User: A loop tryptophan, with a histidine beside it, stands out in this site on a UPF0033 domain-containing protein from Streptomycetaceae. How does the starting antibody Fv meet the site?

The target is: MTAAGEADITVDGTGLLCVTLLLGLRAAIEDAAPGTHVHVMATDPAAPLDLPAWCHMTGHHYLGPVPNTAEPPVYALRLTTDARPTHPDAPWHTTEPSAGRREFT

The starting Fv is: VH: EVQLVQSGAEVKKPGSSVKVSCKASGGSFIIFFFSWVRQAPGQGLEWMGAISPIVGKANYAQKFQGRVTITADESTSTAYMELSSLRSEDTAVYYCARAPFFSSALDYWGQGTLVTVSS VL: NFMLTQPHSVSESPGKTVTISCTRSSGSIKKYFAQWYQQRPGSAPTTVIYENSKRHSGVPDRFSGSIDSSSNSASLTISGLKTEDEADYYCQSVDTSRLARVFGGGTKLTVL

Predicted structure:
């Protein structure tokens, strides 16, 4: 239930397309603890569509745009304990092919 | 095993509207974008717009802004396209097509829905 | 805000190689990617090439995609042409928003 206000990690994706931004994000959070708040600076107009989908796939919590950010826009997410790992060179794919929703198992 | 199955052909009068459905299976509906692309007889492919079901937001080609509405229903894994104020030049086959997030491509296509607009 | 220009038609004999071009009028085709779709008569399009040069699942390796940055163009190359390759071919890219998809006018491939 954490607000999207303060960040433990900030990823600068300014000027990057989302595929490149996500490589940086994945690297930045590789060793971060669950519960870590991450701010993603992103100028790609697809970011507010791609980031929620990525969070849904991995199990991280998408918190949404950070208020009063526009140059660049900033989006917040929170890392989870049970997030699925992703491929380092293709972070839009998980490494666990059989992973499902945890609440149903 | 990915399938996009569209609703059947329609015949419409000018000035009316049409709503075409696209039911997706073989993947997680919510994390894909669903585009609508039309093709008039003997013509090329024309992108109309797309929706992100997880965000609940649609984006439209400028040509169709104000006449097209694209929606998604998660519970049935179905995307919809409604085109209003139909004219004869809207006679076309309407395709839905799916895009993975982060992708500029359309990876799977529906079979198409013929919409004929005639008086 | 940009156009993708393809030749209207190309033809070549079975067993030969054909190349279909797609030139982007503004903005980098390499950066925003080119995709290629095949449409046989009476059928829905199917995806052949995505992200400039990657083959979609099940596409034979005689289909290849390439980029020429100096002319800001993409090419689809089909070697060992078969009569079943006779179809319309469309290139596609995205605008700077990455949300709007733009198709080329299509190229009719005839295999003589």
């Amino acid at each position: 239930m954490t607000a999207a206000g303060e960040a433990d990690i900030t990823v600068d994706g300014t000027g990057l397309l989302c595929v490149t931004l996500l490589l940086g994000l994945r690297a930045a959070i590789e060793d971060a603890a669950p519960g870590t708040h991450v701010h993603v600076m992103a100028t790609d107009p697809a970011a507010p569509l791609d980031l929620p989908a990525w969070c849904h796939m991995t199990g991280h919590h998408y918190l949404g745009p950070v208020p009063n950010t526009a140059e660049p826009p900033v989006y917040a997410l929170r890392l989870t304990t049970d997030a699925r790992p992703t491929h380092p060179d293709a972070p839009w794919h998980t490494t666990e092919p059989s992973a499902g929703r945890r609440e149903f198992t | 095993e990915v399938q996009l199955v569209q609703s059947g052909a329609e015949v419409k009068k000018p000035g009316s509207s049409v709503k075409v459905s696209c039911k997706a299976s073989g993947g997680s509906f919510i994390i894909f974008f669903f585009s609508w692309v039309r093709q008039a007889p003997g013509q090329g492919l024309e992108w109309m717009g797309a929706i992100s079901p997880i965000v609940g937001k649609a984006n439209y080609a400028q040509k169709f802004q104000g006449r097209v509405t694209i929606t998604a229903d998660e519970s049935t894994s179905t995307a919809y396209m409604e085109l209003s104020s139909l004219r004869s030049e809207d006679t076309a086959v309407y395709y839905c097509a799916r895009a993975p997030f982060f992708s500029s491509a359309l990876d799977y296509w529906g079979q198409g829905t013929l919409v004929t607009v005639s008086s | 805000n940009f156009m993708l220009t393809q030749p209207h038609s190309v033809s070549e004999s079975p067993g030969k190689t054909v190349t279909i071009s797609c030139t982007r009028s503004s903005g980098s085709i390499k950066k925003y990617f080119a995709q290629w779709y095949q449409q046989r008569p009476g059928s829905a399009p199917t995806t052949v090439i995505y992200e400039n040069s990657k083959r979609h699942s099940g596409v034979p390796d005689r289909f290849s995609g390439s980029i020429d940055s100096s002319s800001n163009s993409a090419s689809l190359t089909i070697s060992g042409l078969k009569t079943e390759d006779e179809a319309d071919y469309y290139c596609q890219s995205v605008d700077t928003s990455r949300l709007a998809r733009v198709f080329g006018g299509g190229t009719k491939l005839t295999v003589l």

Reply: Every structure and binding outcome here is a computer prediction, with nothing measured. Numbering runs sequentially along each chain.

VH CDR-H1 and CDR-H2 cover a target helix at Leu49, Pro52, Ala53 and His56. In CDR-H3, VH Phe101 reaches that tryptophan, Trp92, and the backbone of VH Phe102 hydrogen bonds to target Asp50. VL rests against target Leu17 and Ala46, and VL Arg98 forms salt bridges with target Asp44 and Asp50.

User: The first trial changes VH proline 100 to leucine, in CDR-H3. What happens?

Reply: Computed binding goes up sharply, and this variant becomes the running best. The proline has no stable target contact, the leucine only grazes target His93, and VH Phe101 loses target Met57. Removing the proline ring may let the loop settle differently, but the contacts do not explain so large a gain.

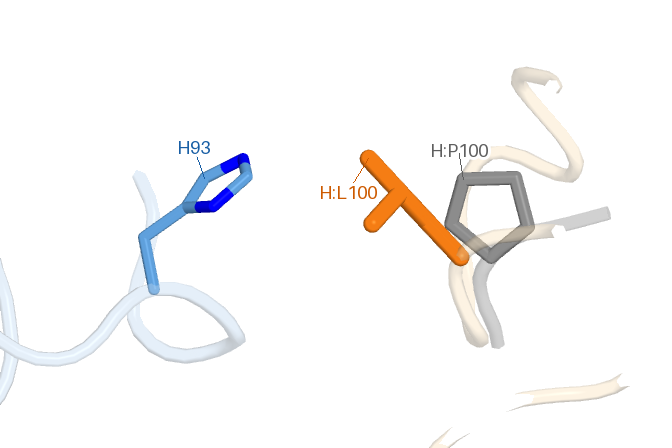
VH proline 100 to leucine near target His93, with the old side chain gray, the new one orange and target residues blue. The close-ups each come from a single predicted structure, whose polar contacts are dashed; the text counts only contacts that most of the models share.

User: What about VH serine 103 to tyrosine, in the same loop?

Reply: It is predicted to stabilize the complex, and joins VH Leu100 in the running best. Serine only brushes target Trp92, whereas tyrosine lies against target Leu17, Cys18 and Val19 and hydrogen bonds to Asp44. A ring tipped with a hydroxyl seems well suited to a nonpolar patch beside a carboxylate.

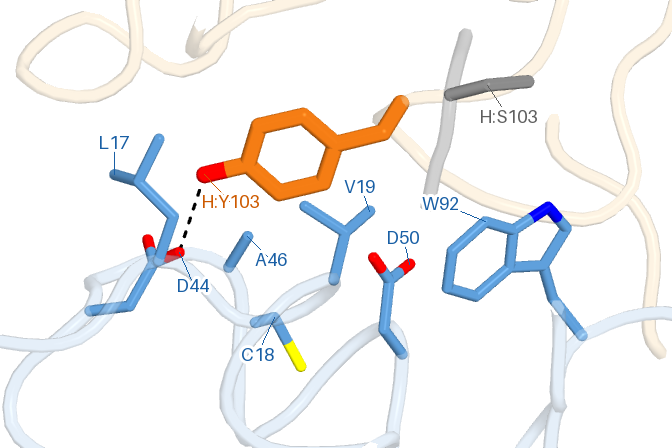
VH serine 103 to tyrosine, with target Leu17, Cys18, Val19, Asp44 and Trp92.

User: And next door, VH phenylalanine 102 to aspartate?

Reply: This change is computed to be strongly unfavorable. In the running best, the phenylalanine touches target Ala46 and its backbone hydrogen bonds to target Asp50. Aspartate loses both interactions and puts a negative charge near Asp50, so repulsion is a likely cause. VH Tyr103 also loses its hydrogen bond to target Asp44.

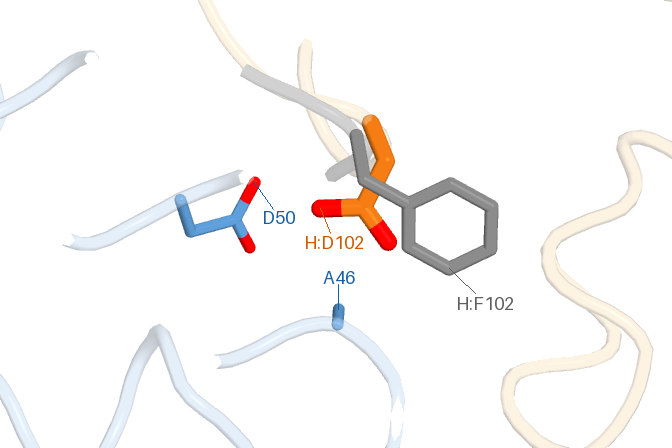
VH phenylalanine 102 to aspartate, with target Ala46 and Asp50.

User: What if the first change is reversed, VH leucine 100 to proline?

Reply: It is predicted to be harmless, though with no gain the running best keeps leucine. Here leucine contacts target Met57, while proline skims target Ala53 and Phe104. Leucine's earlier advantage does not show with VH Tyr103 present, which suggests that a residue's value depends on the rest of its loop.

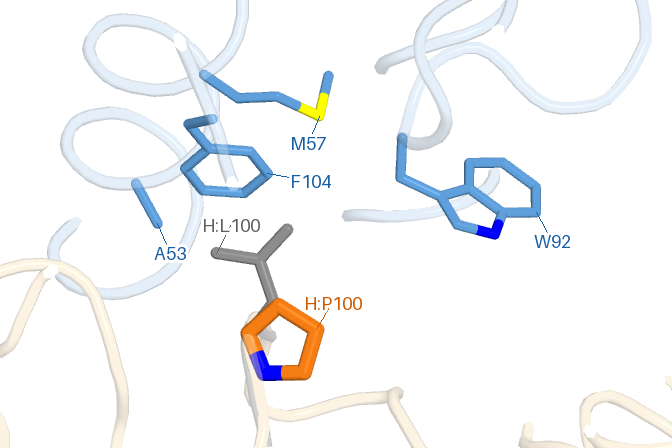
VH leucine 100 to proline, with target Ala53, Met57, Trp92 and Phe104.

User: How does VH tyrosine 103 to phenylalanine fare?

Reply: Computed binding goes down. Without the hydroxyl there is no hydrogen bond to target Asp44, and the ring leaves target Leu17, Cys18 and Val19 for Ala46 as the Fv repositions. The hydroxyl may therefore help hold the ring over that patch.

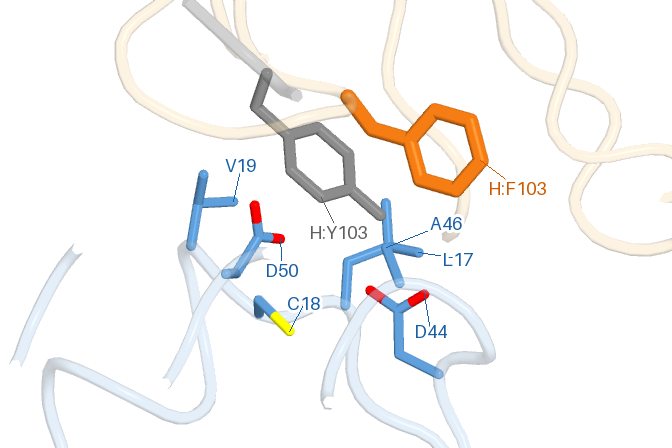
VH tyrosine 103 to phenylalanine, with target Leu17, Cys18, Val19, Asp44 and Ala46.

User: In CDR-H2, what does VH serine 52 to glycine do?

Reply: It is predicted to destabilize the complex. Serine has only a glancing contact with target Leu49, and glycine has none that lasts. Yet the Fv sits differently: VH Phe101 loses target Ala53 and Met57, and VH Tyr103 loses target Cys18. The serine may matter mainly for the shape of its loop.

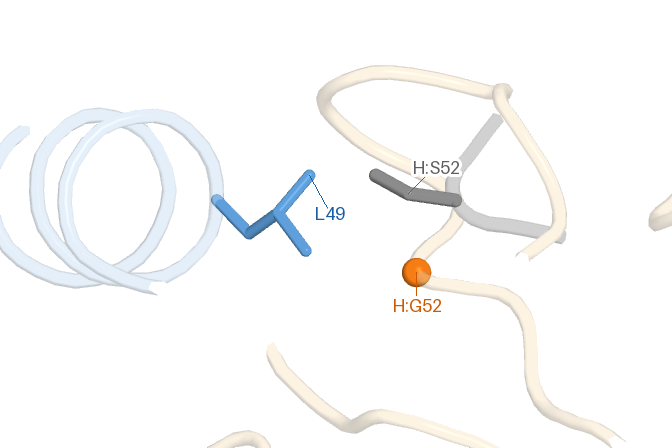
VH serine 52 to glycine, with target Leu49.

User: Over in CDR-L3, what about VL leucine 99 to valine?

Reply: That is predicted to be harmful. Leucine spans target Pro45, Ala46 and Leu49, where a loop runs into the helix, and valine keeps only Pro45. Valine is still nonpolar, but apparently too short to cover the same surface.

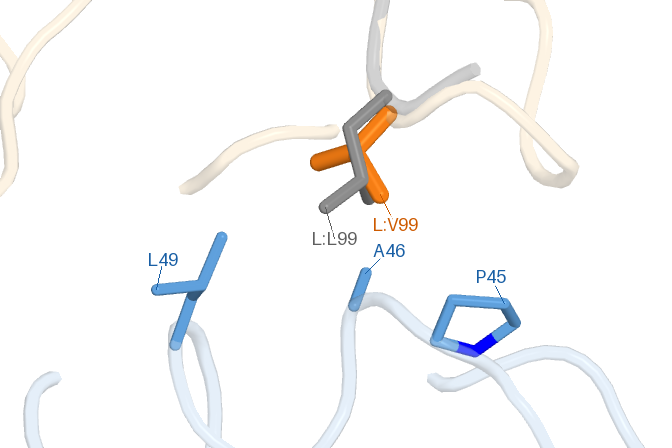
VL leucine 99 to valine, with target Pro45, Ala46 and Leu49.

User: And VL tyrosine 32 to leucine, in CDR-L1?

Reply: The change is computed to be unfavorable. Both side chains lean on target Leu17, so the contacts leave the loss unexplained. A broad ring may cover that leucine better, or brace nearby antibody loops.

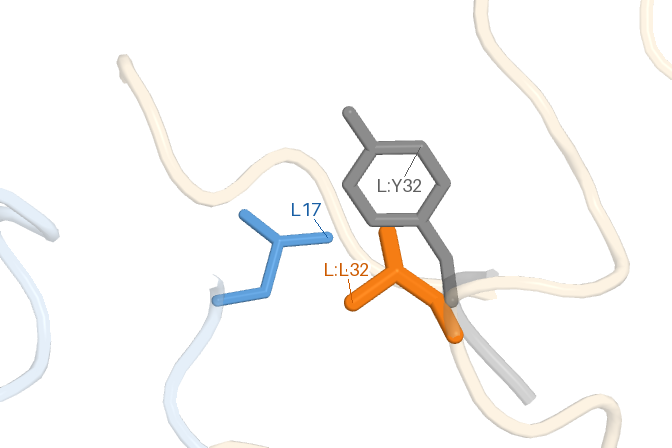
VL tyrosine 32 to leucine, with target Leu17.

User: What comes of VH isoleucine 54 to valine, in CDR-H2?

Reply: Computed binding stays about level, and the running best keeps isoleucine. It reaches target His56, while the shorter valine has no persistent target contact. That particular contact seems to contribute little.

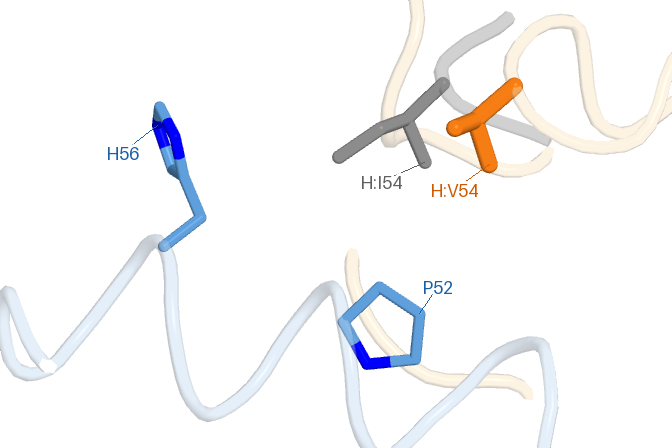
VH isoleucine 54 to valine, with target Pro52 and His56.

User: Back in CDR-H3, how about VH phenylalanine 101 to tyrosine?

Reply: Tyrosine is predicted to destabilize the complex. The ring still meets target Asp50, Ala53, Trp54 and Trp92, but loses Met57. The added hydroxyl gains no hydrogen bond, and may be unwelcome bulk in a tight space.

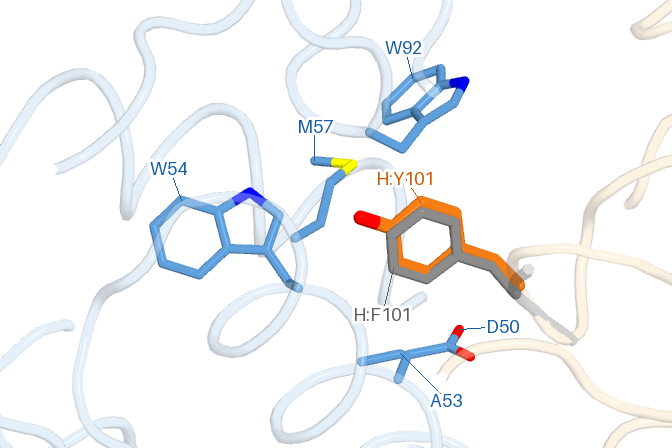
VH phenylalanine 101 to tyrosine, with target Asp50, Ala53, Trp54, Met57 and Trp92.

User: What does the trial of VL glutamate 51 to isoleucine show?

Reply: Computed binding goes down. This CDR-L2 glutamate lies against target Trp92 and His93 and hydrogen bonds to both, while isoleucine keeps only a nonpolar contact with Trp92. Both target rings can donate hydrogen bonds, so losing an acceptor is a plausible cost.

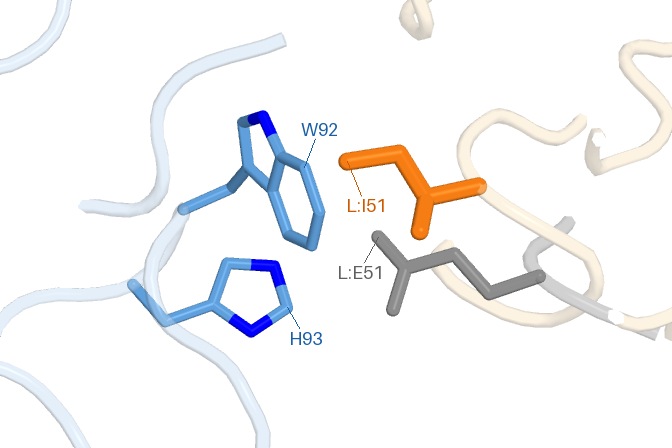
VL glutamate 51 to isoleucine, with target Trp92 and His93.

User: Returning to CDR-L3, what about VL leucine 99 to asparagine?

Reply: It is predicted to be very harmful. Asparagine retains target Leu49 but gives up Pro45 and Ala46. It is close to leucine in size, so its polar amide probably suits this nonpolar surface poorly. Together with valine, it suggests that both reach and hydrophobicity count here.

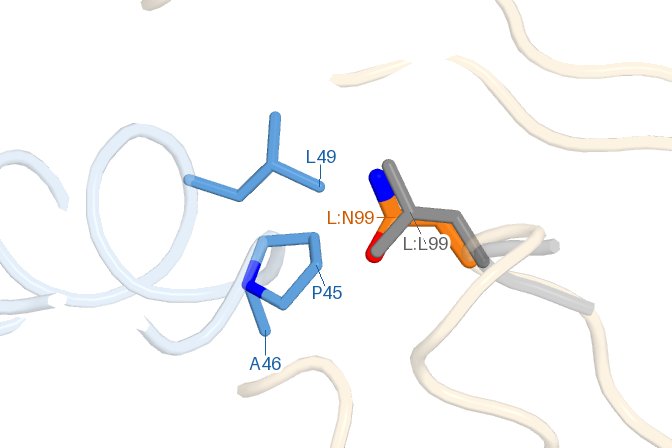
VL leucine 99 to asparagine, with target Pro45, Ala46 and Leu49.

User: And VH tyrosine 103 to asparagine?

Reply: Computed binding goes down steeply. Asparagine keeps target Leu17 but loses Cys18, Val19 and the hydrogen bond to Asp44. VL Glu51 also loses its hydrogen bond to target His93. Serine, phenylalanine and asparagine all trail tyrosine, which suggests that the position needs the ring and hydroxyl together.

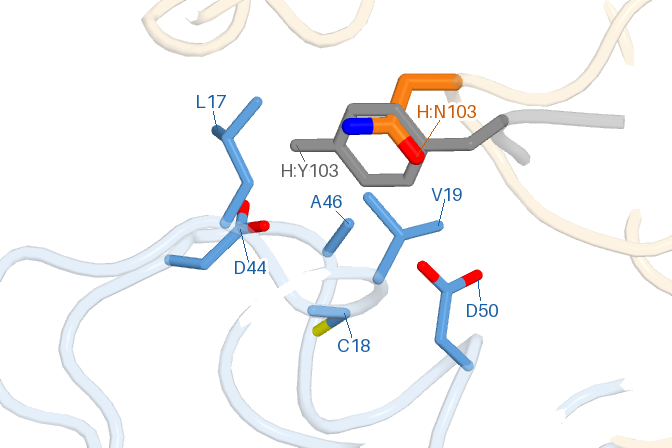
VH tyrosine 103 to asparagine, with target Leu17, Cys18, Val19 and Asp44.

User: At the base of CDR-H3, what does VH arginine 98 to lysine do?

Reply: The swap is predicted to be harmless but no better, so arginine stays. Arginine has no regular partner on the target, and lysine just brushes target Thr105. Keeping the charge at such a peripheral position probably disturbs little.

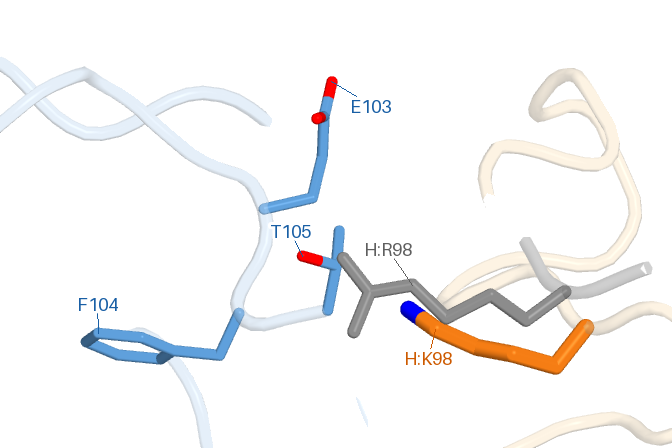
VH arginine 98 to lysine, with target Glu103, Phe104 and Thr105.

User: What about VH phenylalanine 101 to glycine?

Reply: It is predicted to stabilize the complex greatly, and is carried into the running best. The ring contacts target Asp50, Ala53, Trp54, Met57 and Trp92, whereas glycine only grazes Asp50 and Trp92. Elsewhere, VH Ile31 gains target Ala53, VH Lys57 gains target Leu49, and VH Leu100 settles against target Trp92 as VL Phe33 and Glu51 let go of it.

The ring may have been crowding the interface, which would also fit the tyrosine result, or glycine may allow a better loop shape. A side chain with many contacts is not necessarily helping.

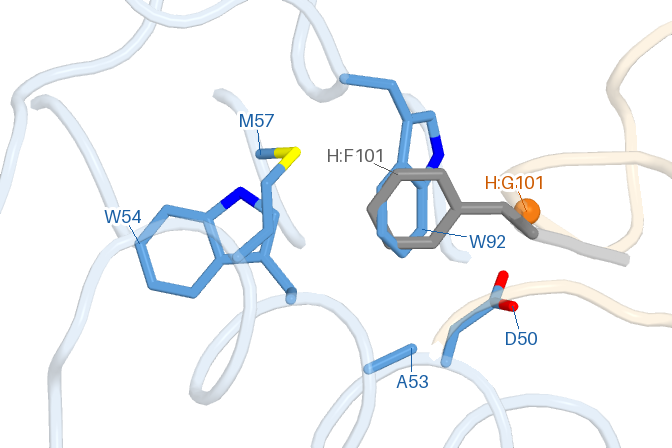
VH phenylalanine 101 to glycine, with target Asp50, Ala53, Trp54, Met57 and Trp92.

User: In CDR-H1, how does VH isoleucine 31 to phenylalanine fare?

Reply: It is computed to be highly unfavorable. Isoleucine fits against target Ala53, His56 and Met57, and phenylalanine loses Ala53. Farther away, VH Tyr103 leaves target Leu17, Cys18 and Val19 for Ala46. The larger side chain seems to upset the fit well beyond its own neighbors.

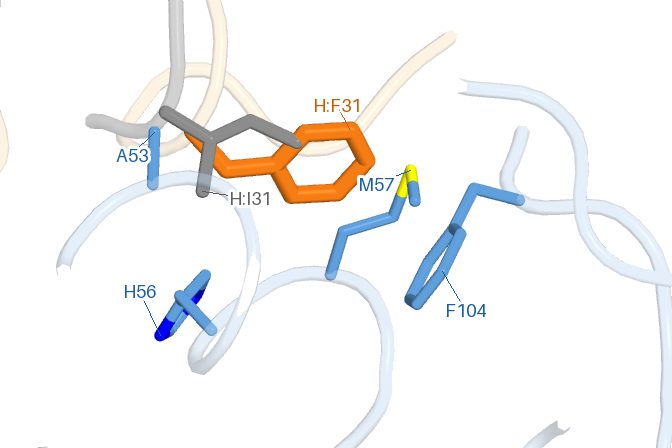
VH isoleucine 31 to phenylalanine, with target Ala53, His56, Met57 and Phe104.

User: Which design ranks best overall?

Reply: It is the one combining VH proline 100 to leucine, phenylalanine 101 to glycine and serine 103 to tyrosine. Its computed binding is far above that of the start, and its interface is predicted with confidence.

Its sequence is: VH: EVQLVQSGAEVKKPGSSVKVSCKASGGSFIIFFFSWVRQAPGQGLEWMGAISPIVGKANYAQKFQGRVTITADESTSTAYMELSSLRSEDTAVYYCARALGFYSALDYWGQGTLVTVSS VL: NFMLTQPHSVSESPGKTVTISCTRSSGSIKKYFAQWYQQRPGSAPTTVIYENSKRHSGVPDRFSGSIDSSSNSASLTISGLKTEDEADYYCQSVDTSRLARVFGGGTKLTVL

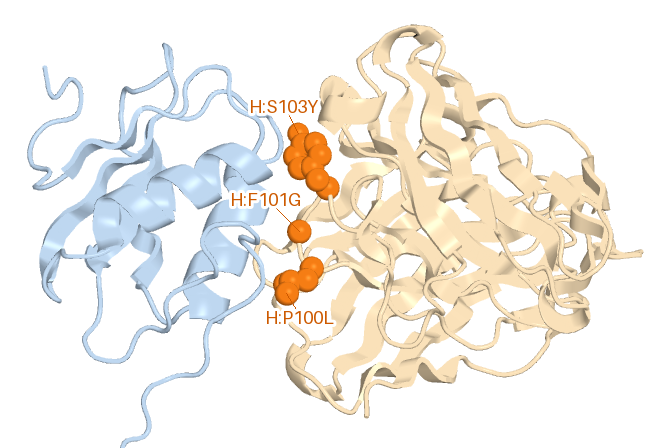
The whole final complex, with the target pale blue, the binder pale orange and side chains that differ from the start as orange spheres.

User: So what does this target want from a binder?

Reply: The predictions favor tyrosine at VH 103, covering target Leu17, Cys18 and Val19 while hydrogen bonding to Asp44. They favor leucine's nonpolar reach at VL 99, across target Pro45, Ala46 and Leu49, and tyrosine over leucine at VL 32, beside target Leu17. Along the target helix, they favor isoleucine at VH 31 and phenylalanine at VH 102, whose backbone bonds to target Asp50.

Glycine is preferred to either ring tried at VH 101, although serine beats glycine at VH 52. Target Trp92 meets VH Leu100 in the best design. The preference for glutamate at VL 51 and the tolerance of proline at VH 100 are seen only with VH Phe101 present, so they may not carry over. Conservative changes at VH 54 and VH 98 make little predicted difference.

The predictions argue against a negative charge at VH 102 beside target Asp50, a shorter or polar side chain at VL 99, losing the ring or hydroxyl at VH 103, and aromatic bulk at VH 31 or VH 101.